The target is membrane-bound FAD-containing D-sorbitol dehydrogenase from Betaproteobacteria, possibly just one domain of it.

Target sequence: MIVSRRQFIRTGVAGSLLLAFSGWLNAAGERRLSSDERAMLAAIAAALLDGALPPAGDERSRLVALTVDGIARTIAGLSVASQREIGELFGLLVLAPGRMVLAGVGKPWREAGVGDVSAFLESWRTSRLALLQGAYAALHDLTFGAWYARPDTWEAIAYPGPPRGYF

Starting nanobody, numbered sequentially along the chain: QVQLVESGGGLVQPGGSLRLSCAASGFTLSNYFNYWVRQAPGKGPEWLSHMTGYLGITKYTDSVKGRFTISRDNAKNTLYLQMNSLKPDDTAVYYCVAIRFDPRPRTYWGQGTQVTVSS

Here is the predicted structure of the unmutated complex.
């Protein structure tokens, strides 16, 4: 029951649609996020990080935007093959048919609430389809990787450290 | 029965290399973010590197970037740290740490392995 990154894109009925959309996104030597991709990632980040983010307001919006910037930097550092695969996922989710049918999110990403986006993420995390589980895992890695990207923040997330008395 | 077991530490001359291993049992490493942390005598812990669970995205602190490489073998459920160009300042106990953020936060620590870099 092993899901590879290659299988993430190539399995299932969605594979044909992904290939059609991937021609659009394969040219970037340095990945810049479109406005629609940023809106989508902001909605996903707000849902995944909801327990860590401050209440609605300017600081929450700023932290979400910084996280999306970090996701873009992370993607730019990946292999060309990985950037293409992630771009195919993003391309599918930003289009209304992909958002509505595959993600089950009826509103545009800019208007989607944390509740609806969390339900989408949970449906993919617990899906019987390996493709969707892999897509969730990728979004999770990108979001939490960006949130905790700075090495100087790593100590706080792994407290309390090793058990006393081993030394 | 969750366990992380580090190995591969030892004594090495400056400029030498070591490869540390961290074997996990009772859980799957690729469901977690994986970290290497070291603690030198009389100092606080220093977080060196991580690898994300699914995509395997790696990050390094500046003190080890270019010299150390984190990697993982999912089939063996084992994390590695390749350490090249070792310096006396790299002398420490090295720990692996596994962290999951969602759906429920979990953190596991290994027992550590000693690395000593000395002439």
């Amino acid at each position: 029951m092993i899901v590879s990154r290659r299988q993430f894109i190539r399995t299932g009925v969605a594979g044909s649609l992904l290939l059609a959309f991937s021609g659009w996104l394969n040219a970037a030597g340095e990945r810049r996020l479109s406005s629609d991709e940023r809106a989508m990632l902001a909605a996903i980040a707000a849902a995944l990080l909801d327990g860590a983010l401050p209440p609605a307001g300017d600081e929450r919006s700023r932290l979400v935007a910084l996280t999306v910037d970090g996701i873009a930097r992370t993607i730019a550092g990946l292999s060309v093959a990985s950037q293409r695969e992630i771009g195919e996922l993003f391309g599918l989710l930003v289009l209304a048919p992909g958002r509505m049918v595959l993600a089950g999110v009826g509103k545009p990403w800019r208007e989607a609430g944390v509740g609806d986006v969390s339900a989408f993420l949970e449906s993919w995390r617990t899906s019987r389809l390996a493709l969707l589980q892999g897509a969730y895992a990728a979004l999770h890695d990108l979001t939490f990787g960006a949130w905790y990207a700075r090495p100087d923040t790593w100590e706080a997330i792994a407290y309390p450290g090793p058990p006393r008395g081993y030394f | 029965q969750v366990q992380l077991v580090e190995s591969g530490g030892g004594l090495v001359q400056p400029g030498g290399s070591l490869r540390l291993s961290c074997a996990a049992s009772g859980f799957t490493l690729s469901n977690y973010f994986n970290y290497w942390v070291r603690q030198a005598p009389g100092k606080g812990p220093e977080w060196l590197s991580h690898m994300t669970g699914y995509l395997g995205i790696t990050k390094y602190t500046d003190s080890v970037k270019g010299r150390f490489t984190i990697s993982r073998d999912n089939a063996k459920n084992t994390l590695y740290l390749q350490m090249n160009s070792l310096k006396p300042d790299d002398t420490a106990v090295y720990y692996c740490v596994a962290i999951r953020f969602d759906p429920r936060p979990r953190t596991y620590w290994g027992q550590g392995t000693q690395v000593t870099v000395s002439s």

All structures and binding effects here are model predictions, so experiments might show something different.

## Round 1: Phe33→Ile

What does Phe33→Ile do to binding? It is predicted to weaken binding greatly. In the template, the best design so far, this CDR1 phenylalanine lies against a helical stretch of the target at His140, Asp141, Phe144 and Gly145. With isoleucine, the binder cannot be placed reliably, so its new contacts are unknown. A broad, flat ring probably covers this surface in a way that a smaller, branched side chain cannot. The template keeps Phe33.

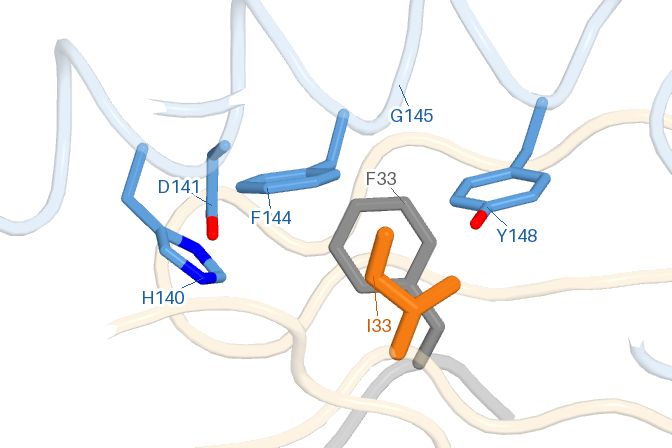
Phe33→Ile beside target His140, Asp141, Phe144 and Gly145, with the old side chain in gray, the new one in orange and target residues in blue. Dashes in these pictures mark polar contacts in a single prediction; the discussion ignores those that don't recur across predictions.

## Round 2: Thr52→Ser

Is Thr52→Ser a help, a hindrance or neither for binding the target? Neither, really, according to the prediction. Thr52 in CDR2 rests against target Asp141 and forms a hydrogen bond with it, and serine does the same. The hydroxyl that the two residues share seems to be the useful part, while threonine's extra methyl group adds little. With nothing gained, Thr52 stays.

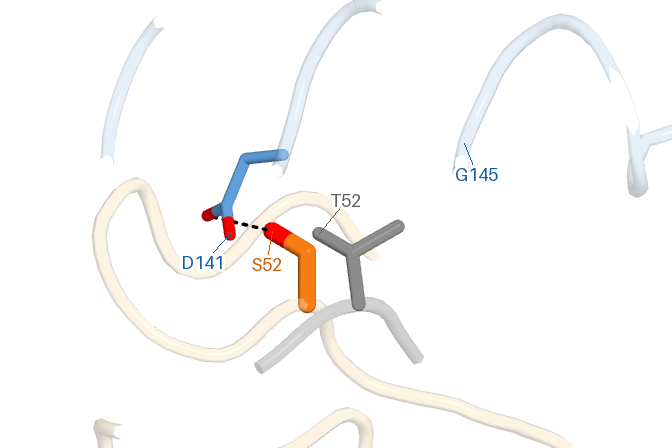
Thr52→Ser with target Asp141 and Gly145.

## Round 3: Gly53→Gln

After Gly53→Gln, does the binder attach better than before? Yes, it is predicted to attach much better. The CDR2 glycine only grazes target Asp141, whereas glutamine reaches across to target His140. The binder also shifts: its Tyr54 gains contact with target Tyr136 and His140, and its His50 meets target Gly145. Some contacts are lost, including that of binder Phe33 with target Asp141. Glutamine plausibly fills space that glycine leaves empty and seats the loop better against the helix. This variant becomes the template.

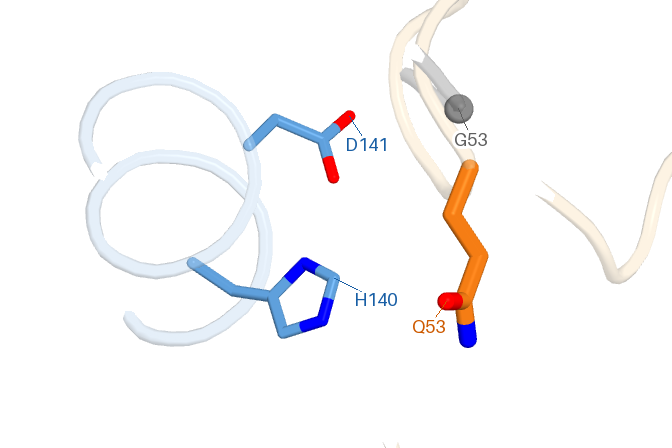
Gly53→Gln with target His140 and Asp141.

## Round 4: Tyr54→Arg

Does the Tyr54→Arg variant enhance binding? No, it sharply reduces predicted binding. Tyr54 in CDR2 spreads over target Tyr136, Ala137, His140 and Asp141, and its backbone forms a hydrogen bond with Asp141. The arginine variant has no dependable modelled position on the target. A positive charge might look attractive near an aspartate, but a flexible, charged chain is probably a poor substitute for a ring on this partly aromatic patch. Tyr54 is retained.

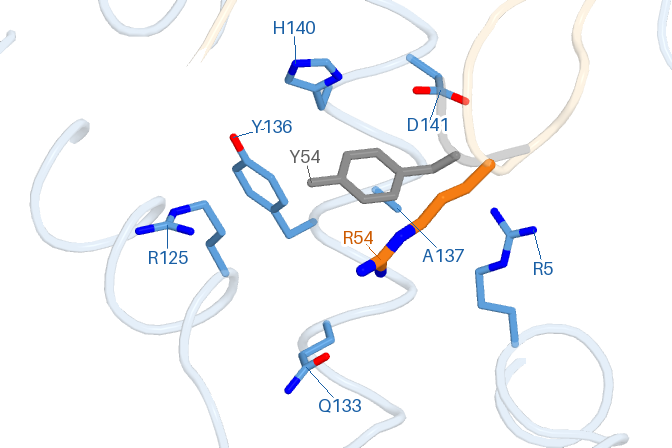
Tyr54→Arg with target residues including Tyr136, Ala137, His140 and Asp141.

## Round 5: Leu55→Phe

Would Leu55→Phe be worth keeping for binding purposes? Not especially; computed binding barely changes. Leu55 in CDR2 touches target Arg5, Ala137, Ala138 and Asp141. Phenylalanine keeps the contacts with the alanines and the backbone hydrogen bond to Asp141, but no longer presses against Arg5 or Asp141. The small nonpolar alanines appear to accept either hydrophobic side chain without rewarding extra bulk. The template keeps leucine.

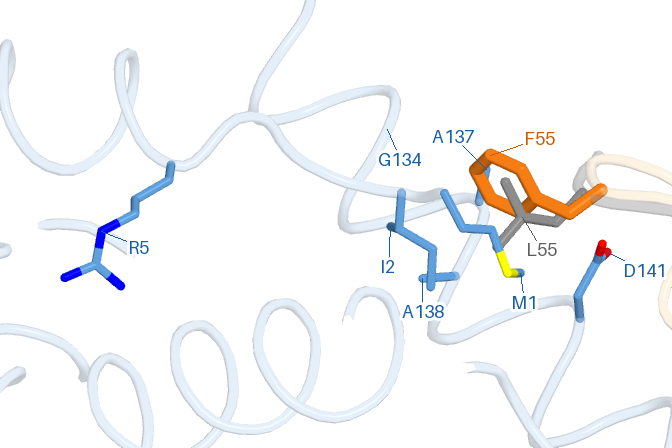
Leu55→Phe with target residues including Arg5, Ala137, Ala138 and Asp141.

## Round 6: Tyr35→Gly

If the template acquired Tyr35→Gly, which way would binding move? Steeply downward, the prediction suggests. In the template, this CDR1 tyrosine only brushes target Tyr148, and glycine makes no lasting contact at all. The larger change is nearby: the binder shifts, and its Phe33 leaves target His140, Phe144 and Gly145 for Tyr148. Tyr35 may therefore matter as a support that holds its neighbors in place, a role its light direct contact would not reveal. The mutation is dropped.

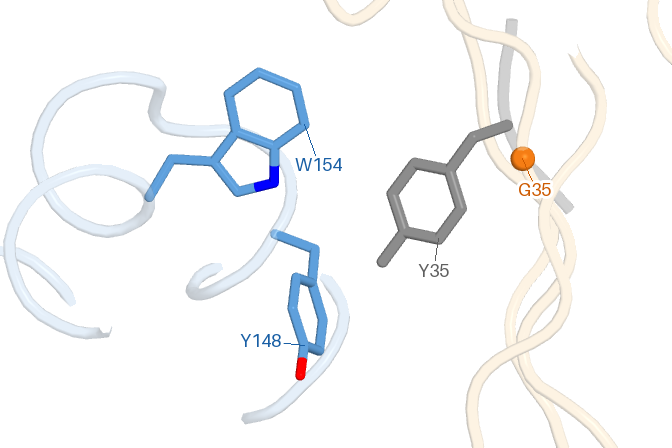
Tyr35→Gly with target Tyr148 and Trp154.

## Round 7: Leu55→Arg

What does Leu55→Arg do to binding? It weakens modelled binding considerably. Arginine keeps this CDR2 position's backbone hydrogen bond to target Asp141 and adds a hydrogen bond to the backbone of target Gly134. However, leucine's contacts with target Arg5, Ala137 and Ala138 disappear, and the binder moves. Since phenylalanine is tolerated here, the likely problem is placing a charge over a nonpolar patch, a cost the new hydrogen bond does not repay. Leu55 stays.

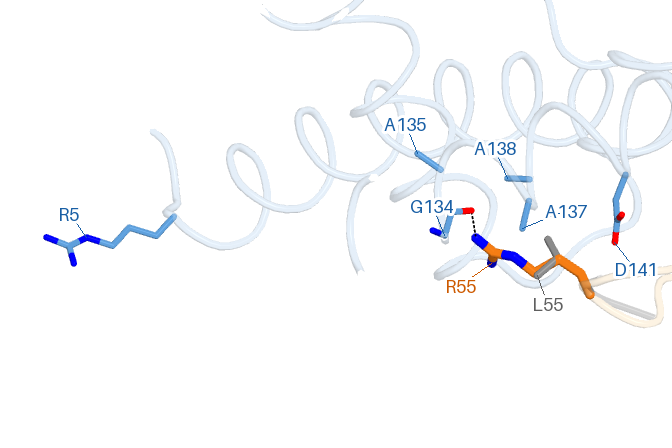
Leu55→Arg with target residues including Gly134, Ala137, Ala138 and Asp141.

## Round 8: Pro103→Gly

Does Pro103→Gly help binding, hinder it or do neither? It is predicted to help. At this CDR3 position, proline and glycine alike scarcely reach target Arg125, so direct contact does not explain the gain. Elsewhere, binder Lys59 comes to rest on target Thr74, and binder Asp102 trades a hydrogen bond with target His140 for packing against it. Binder Arg100 also approaches the like-charged target Arg125. Removing proline's rigid ring may let the loop settle more comfortably. Gly103 joins the template.

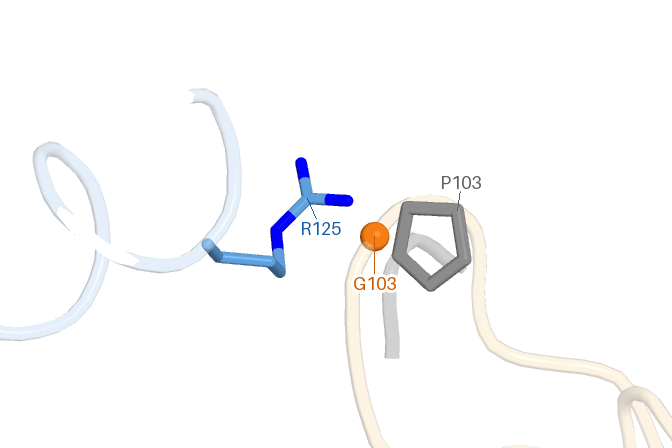
Pro103→Gly with target Arg125.

## Round 9: Phe101→Asn

With Phe101→Asn, does the binder attach better than before? No, it is expected to attach far less well. Phe101 in CDR3 nestles against the target's aromatic Phe144 and Tyr148. Asparagine still touches Phe144 and forms a hydrogen bond with target His140, but it loses Tyr148. The binder shifts, and its Lys59 comes away from target Thr74. A small polar amide apparently cannot replace the hydrophobic surface that a ring buries here. Phe101 remains.

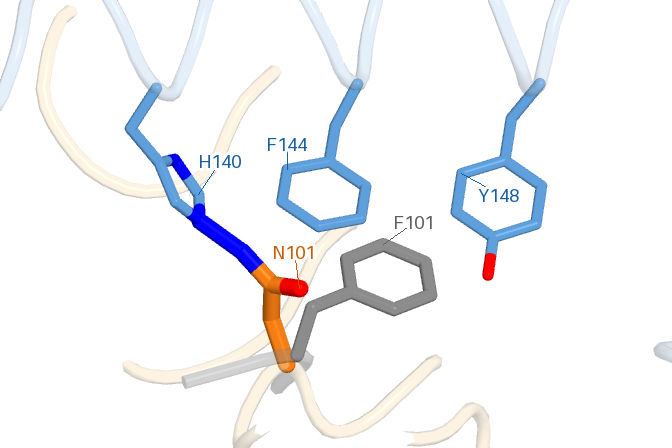
Phe101→Asn with target His140, Phe144 and Tyr148.

## Round 10: Lys59→Leu

Does the Lys59→Leu variant enhance binding? No, computed binding falls substantially. Lys59 in CDR2 lies along target Thr74 and forms a hydrogen bond with it. Leucine makes only glancing contact with target Thr74, Gly145 and Ala149, and farther away binder Asp102 loses its hydrogen bond to target Tyr136. The site seems to need lysine's reach and hydrogen-bonding tip, and leucine offers neither. The template keeps Lys59.

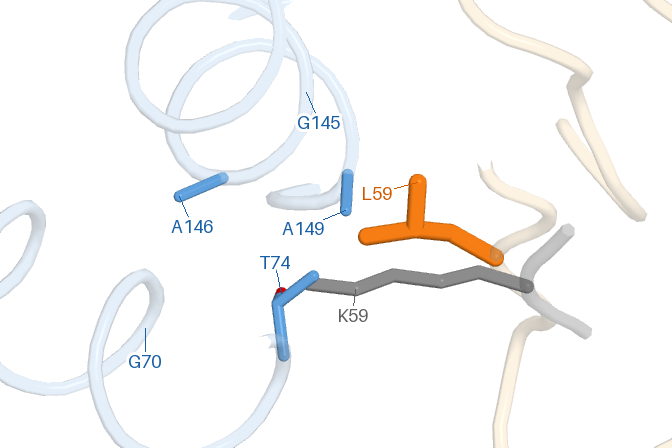
Lys59→Leu with target residues including Thr74, Gly145 and Ala149.

## Round 11: Leu55→Glu

Would Leu55→Glu be worth adopting? No, predicted binding declines severely with it. In the current template, Leu55 sits against target Ala138 and Asp141, with its backbone hydrogen-bonded to the latter. No trustworthy arrangement of the complex emerges for glutamate. Its negative charge could be repelled by Asp141, but arginine also fares badly, so the broader inference is that this spot disfavors charge of either sign. Leucine is kept.

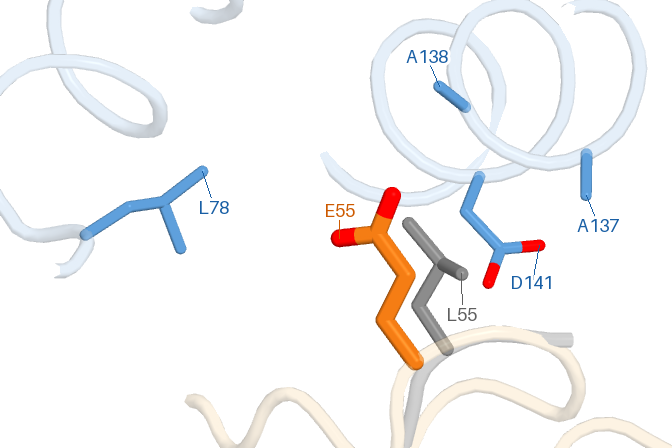
Leu55→Glu, overlaid on the template's pose, with target Leu78, Ala137, Ala138 and Asp141.

## Round 12: Gly103→Asp

Suppose the template gains Gly103→Asp: where would binding go? Probably nowhere; the prediction stays flat. Glycine hardly touches target Arg125, while aspartate lies against it and forms a salt bridge. Binder Arg100 also ceases to sit close to that like charge. Both changes look favorable, but a salt bridge at the edge of an interface may barely repay the water it displaces. That aspartate matches glycine suggests the earlier gain comes from losing proline. Gly103 stays.

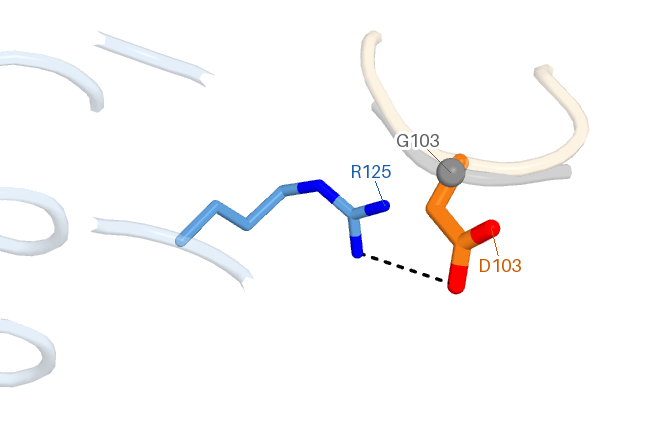
Gly103→Asp with target Arg125.

## Round 13: Thr52→Lys

What does Thr52→Lys do to binding? It is predicted to weaken binding drastically. Threonine fits against target Asp141 and hydrogen-bonds to it, whereas the lysine variant cannot be positioned with any certainty. Lysine could in principle pair with the aspartate, but it is probably too long for a space that suits threonine and serine. Complementary charge is of little use if the side chain does not fit. Thr52 is retained.

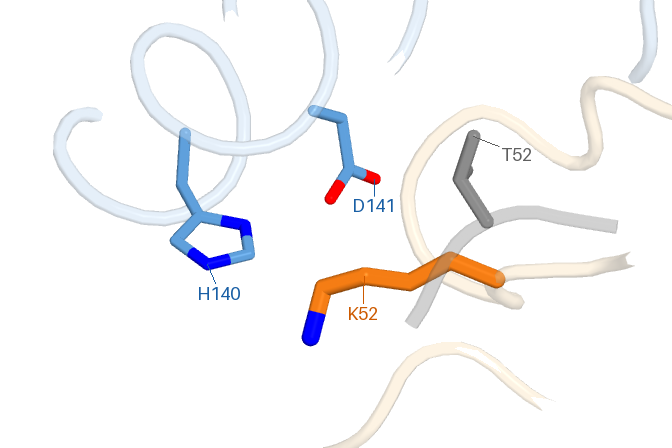
Thr52→Lys with target His140 and Asp141.

## Round 14: Asp102→Asn

Is Asp102→Asn a help, a hindrance or neither? A hindrance, by the prediction. Asp102 in CDR3 touches target Arg125, Tyr136 and His140 and forms a hydrogen bond with Tyr136. Asparagine preserves that bond and the His140 contact, but no longer packs against Arg125 or Tyr136. Because the two side chains are so alike in shape, the negative charge is the likely difference, being better suited to the neighborhood of Arg125. The template keeps Asp102.

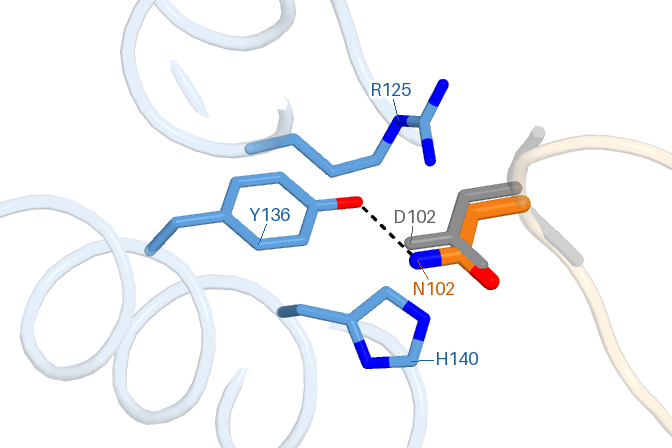
Asp102→Asn with target Arg125, Tyr136 and His140.

## Round 15: His50→Met

After His50→Met, does the binder attach better? Yes, it attaches better in the model. Both residues at this CDR2 position rest on target Gly145, but the binder settles differently with methionine. Its Tyr35 and Lys59 gain hydrogen bonds to the target backbone at Tyr148 and Gly145, respectively, and its framework Gln39 reaches target Phe167. Binder Asp102 meanwhile loses contact with target Arg125 and His140. Flexible, nonpolar methionine may adapt better than a polar ring to the flat helix surface at Gly145. This variant is the new template.

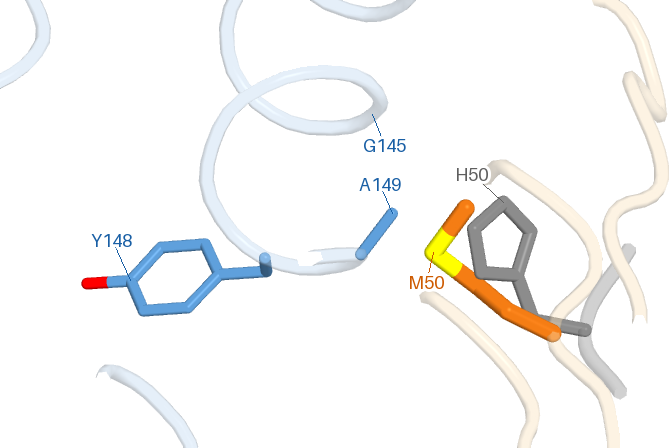
His50→Met with target Gly145, Tyr148 and Ala149.

## Round 16: Gly56→Arg

Does the Gly56→Arg variant enhance binding? No, predicted binding is essentially unaltered. Glycine at this CDR2 position has only a faint contact with target Asp141, and arginine comes no nearer to a firm one. Binder Lys59 picks up a contact with target Ala149, to no evident benefit. The arginine probably points into solvent, which would explain why a charge is tolerated here but not next door at position 55. Gly56 stays.

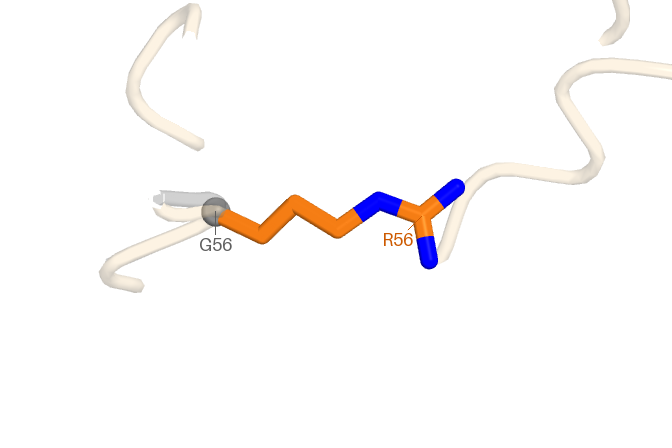
Gly56→Arg, with no target residue close enough to be drawn.

## Round 17: Leu55→Met

Would Leu55→Met be worth keeping? Not especially; binding is expected to stay about level. Methionine reproduces leucine's contacts with target Ala138 and Asp141, along with the backbone hydrogen bond to Asp141. Farther off, binder Tyr95 loses touch with target Phe167. As with phenylalanine, one hydrophobic side chain seems to serve about as well as another here. The template keeps Leu55.

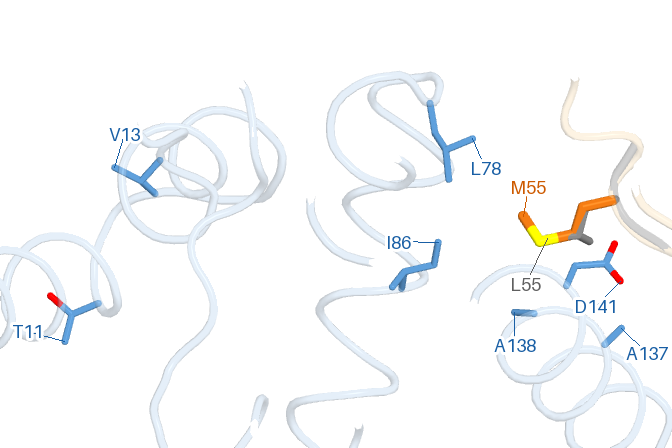
Leu55→Met with target residues including Leu78, Ala137, Ala138 and Asp141.

## What this target wants

The best design is the round 15 template, which carries His50→Met/Gly53→Gln/Pro103→Gly. It is predicted to bind much better than the starting nanobody, and its interface is modelled with confidence.

Final sequence: QVQLVESGGGLVQPGGSLRLSCAASGFTLSNYFNYWVRQAPGKGPEWLSMMTQYLGITKYTDSVKGRFTISRDNAKNTLYLQMNSLKPDDTAVYYCVAIRFDGRPRTYWGQGTQVTVSS

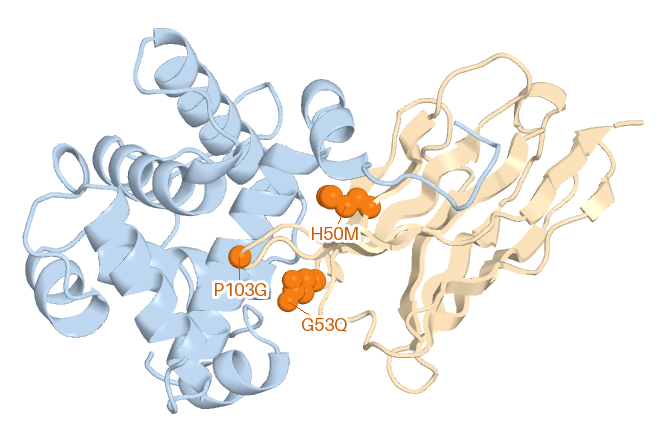
The whole final complex, with the target in pale blue, the binder in pale orange and the side chains that differ from the start as orange spheres.

The predictions favor a binder that covers the target's helical surface from Tyr136 to Tyr148 with aromatic rings: Phe33 over target His140, Phe144 and Gly145, Tyr54 beside target Tyr136 and His140, and Phe101 against target Phe144 and Tyr148. Binder Tyr35 appears to support this arrangement. Target Asp141 is best met by a small hydroxyl side chain at binder position 52 and by the backbone of positions 54 and 55.

Around this core, the favored binder residues are methionine at 50, glutamine at 53, a hydrophobic residue at 55, lysine at 59 to reach target Thr74, and aspartate at 102. Glycine or aspartate is preferred to proline at 103. Binder Trp47, Tyr95 and Trp109 extend the interface across the target's Trp154 to Phe167 region, though their importance is untested.

The predictions argue against giving up the aromatic rings, putting a charge at 55, crowding position 52 or replacing Lys59 with a shorter, nonpolar residue. An added hydrogen bond or salt bridge is no guarantee of a gain: the computed improvements come from mutations that appear to let the surrounding residues sit better on the target.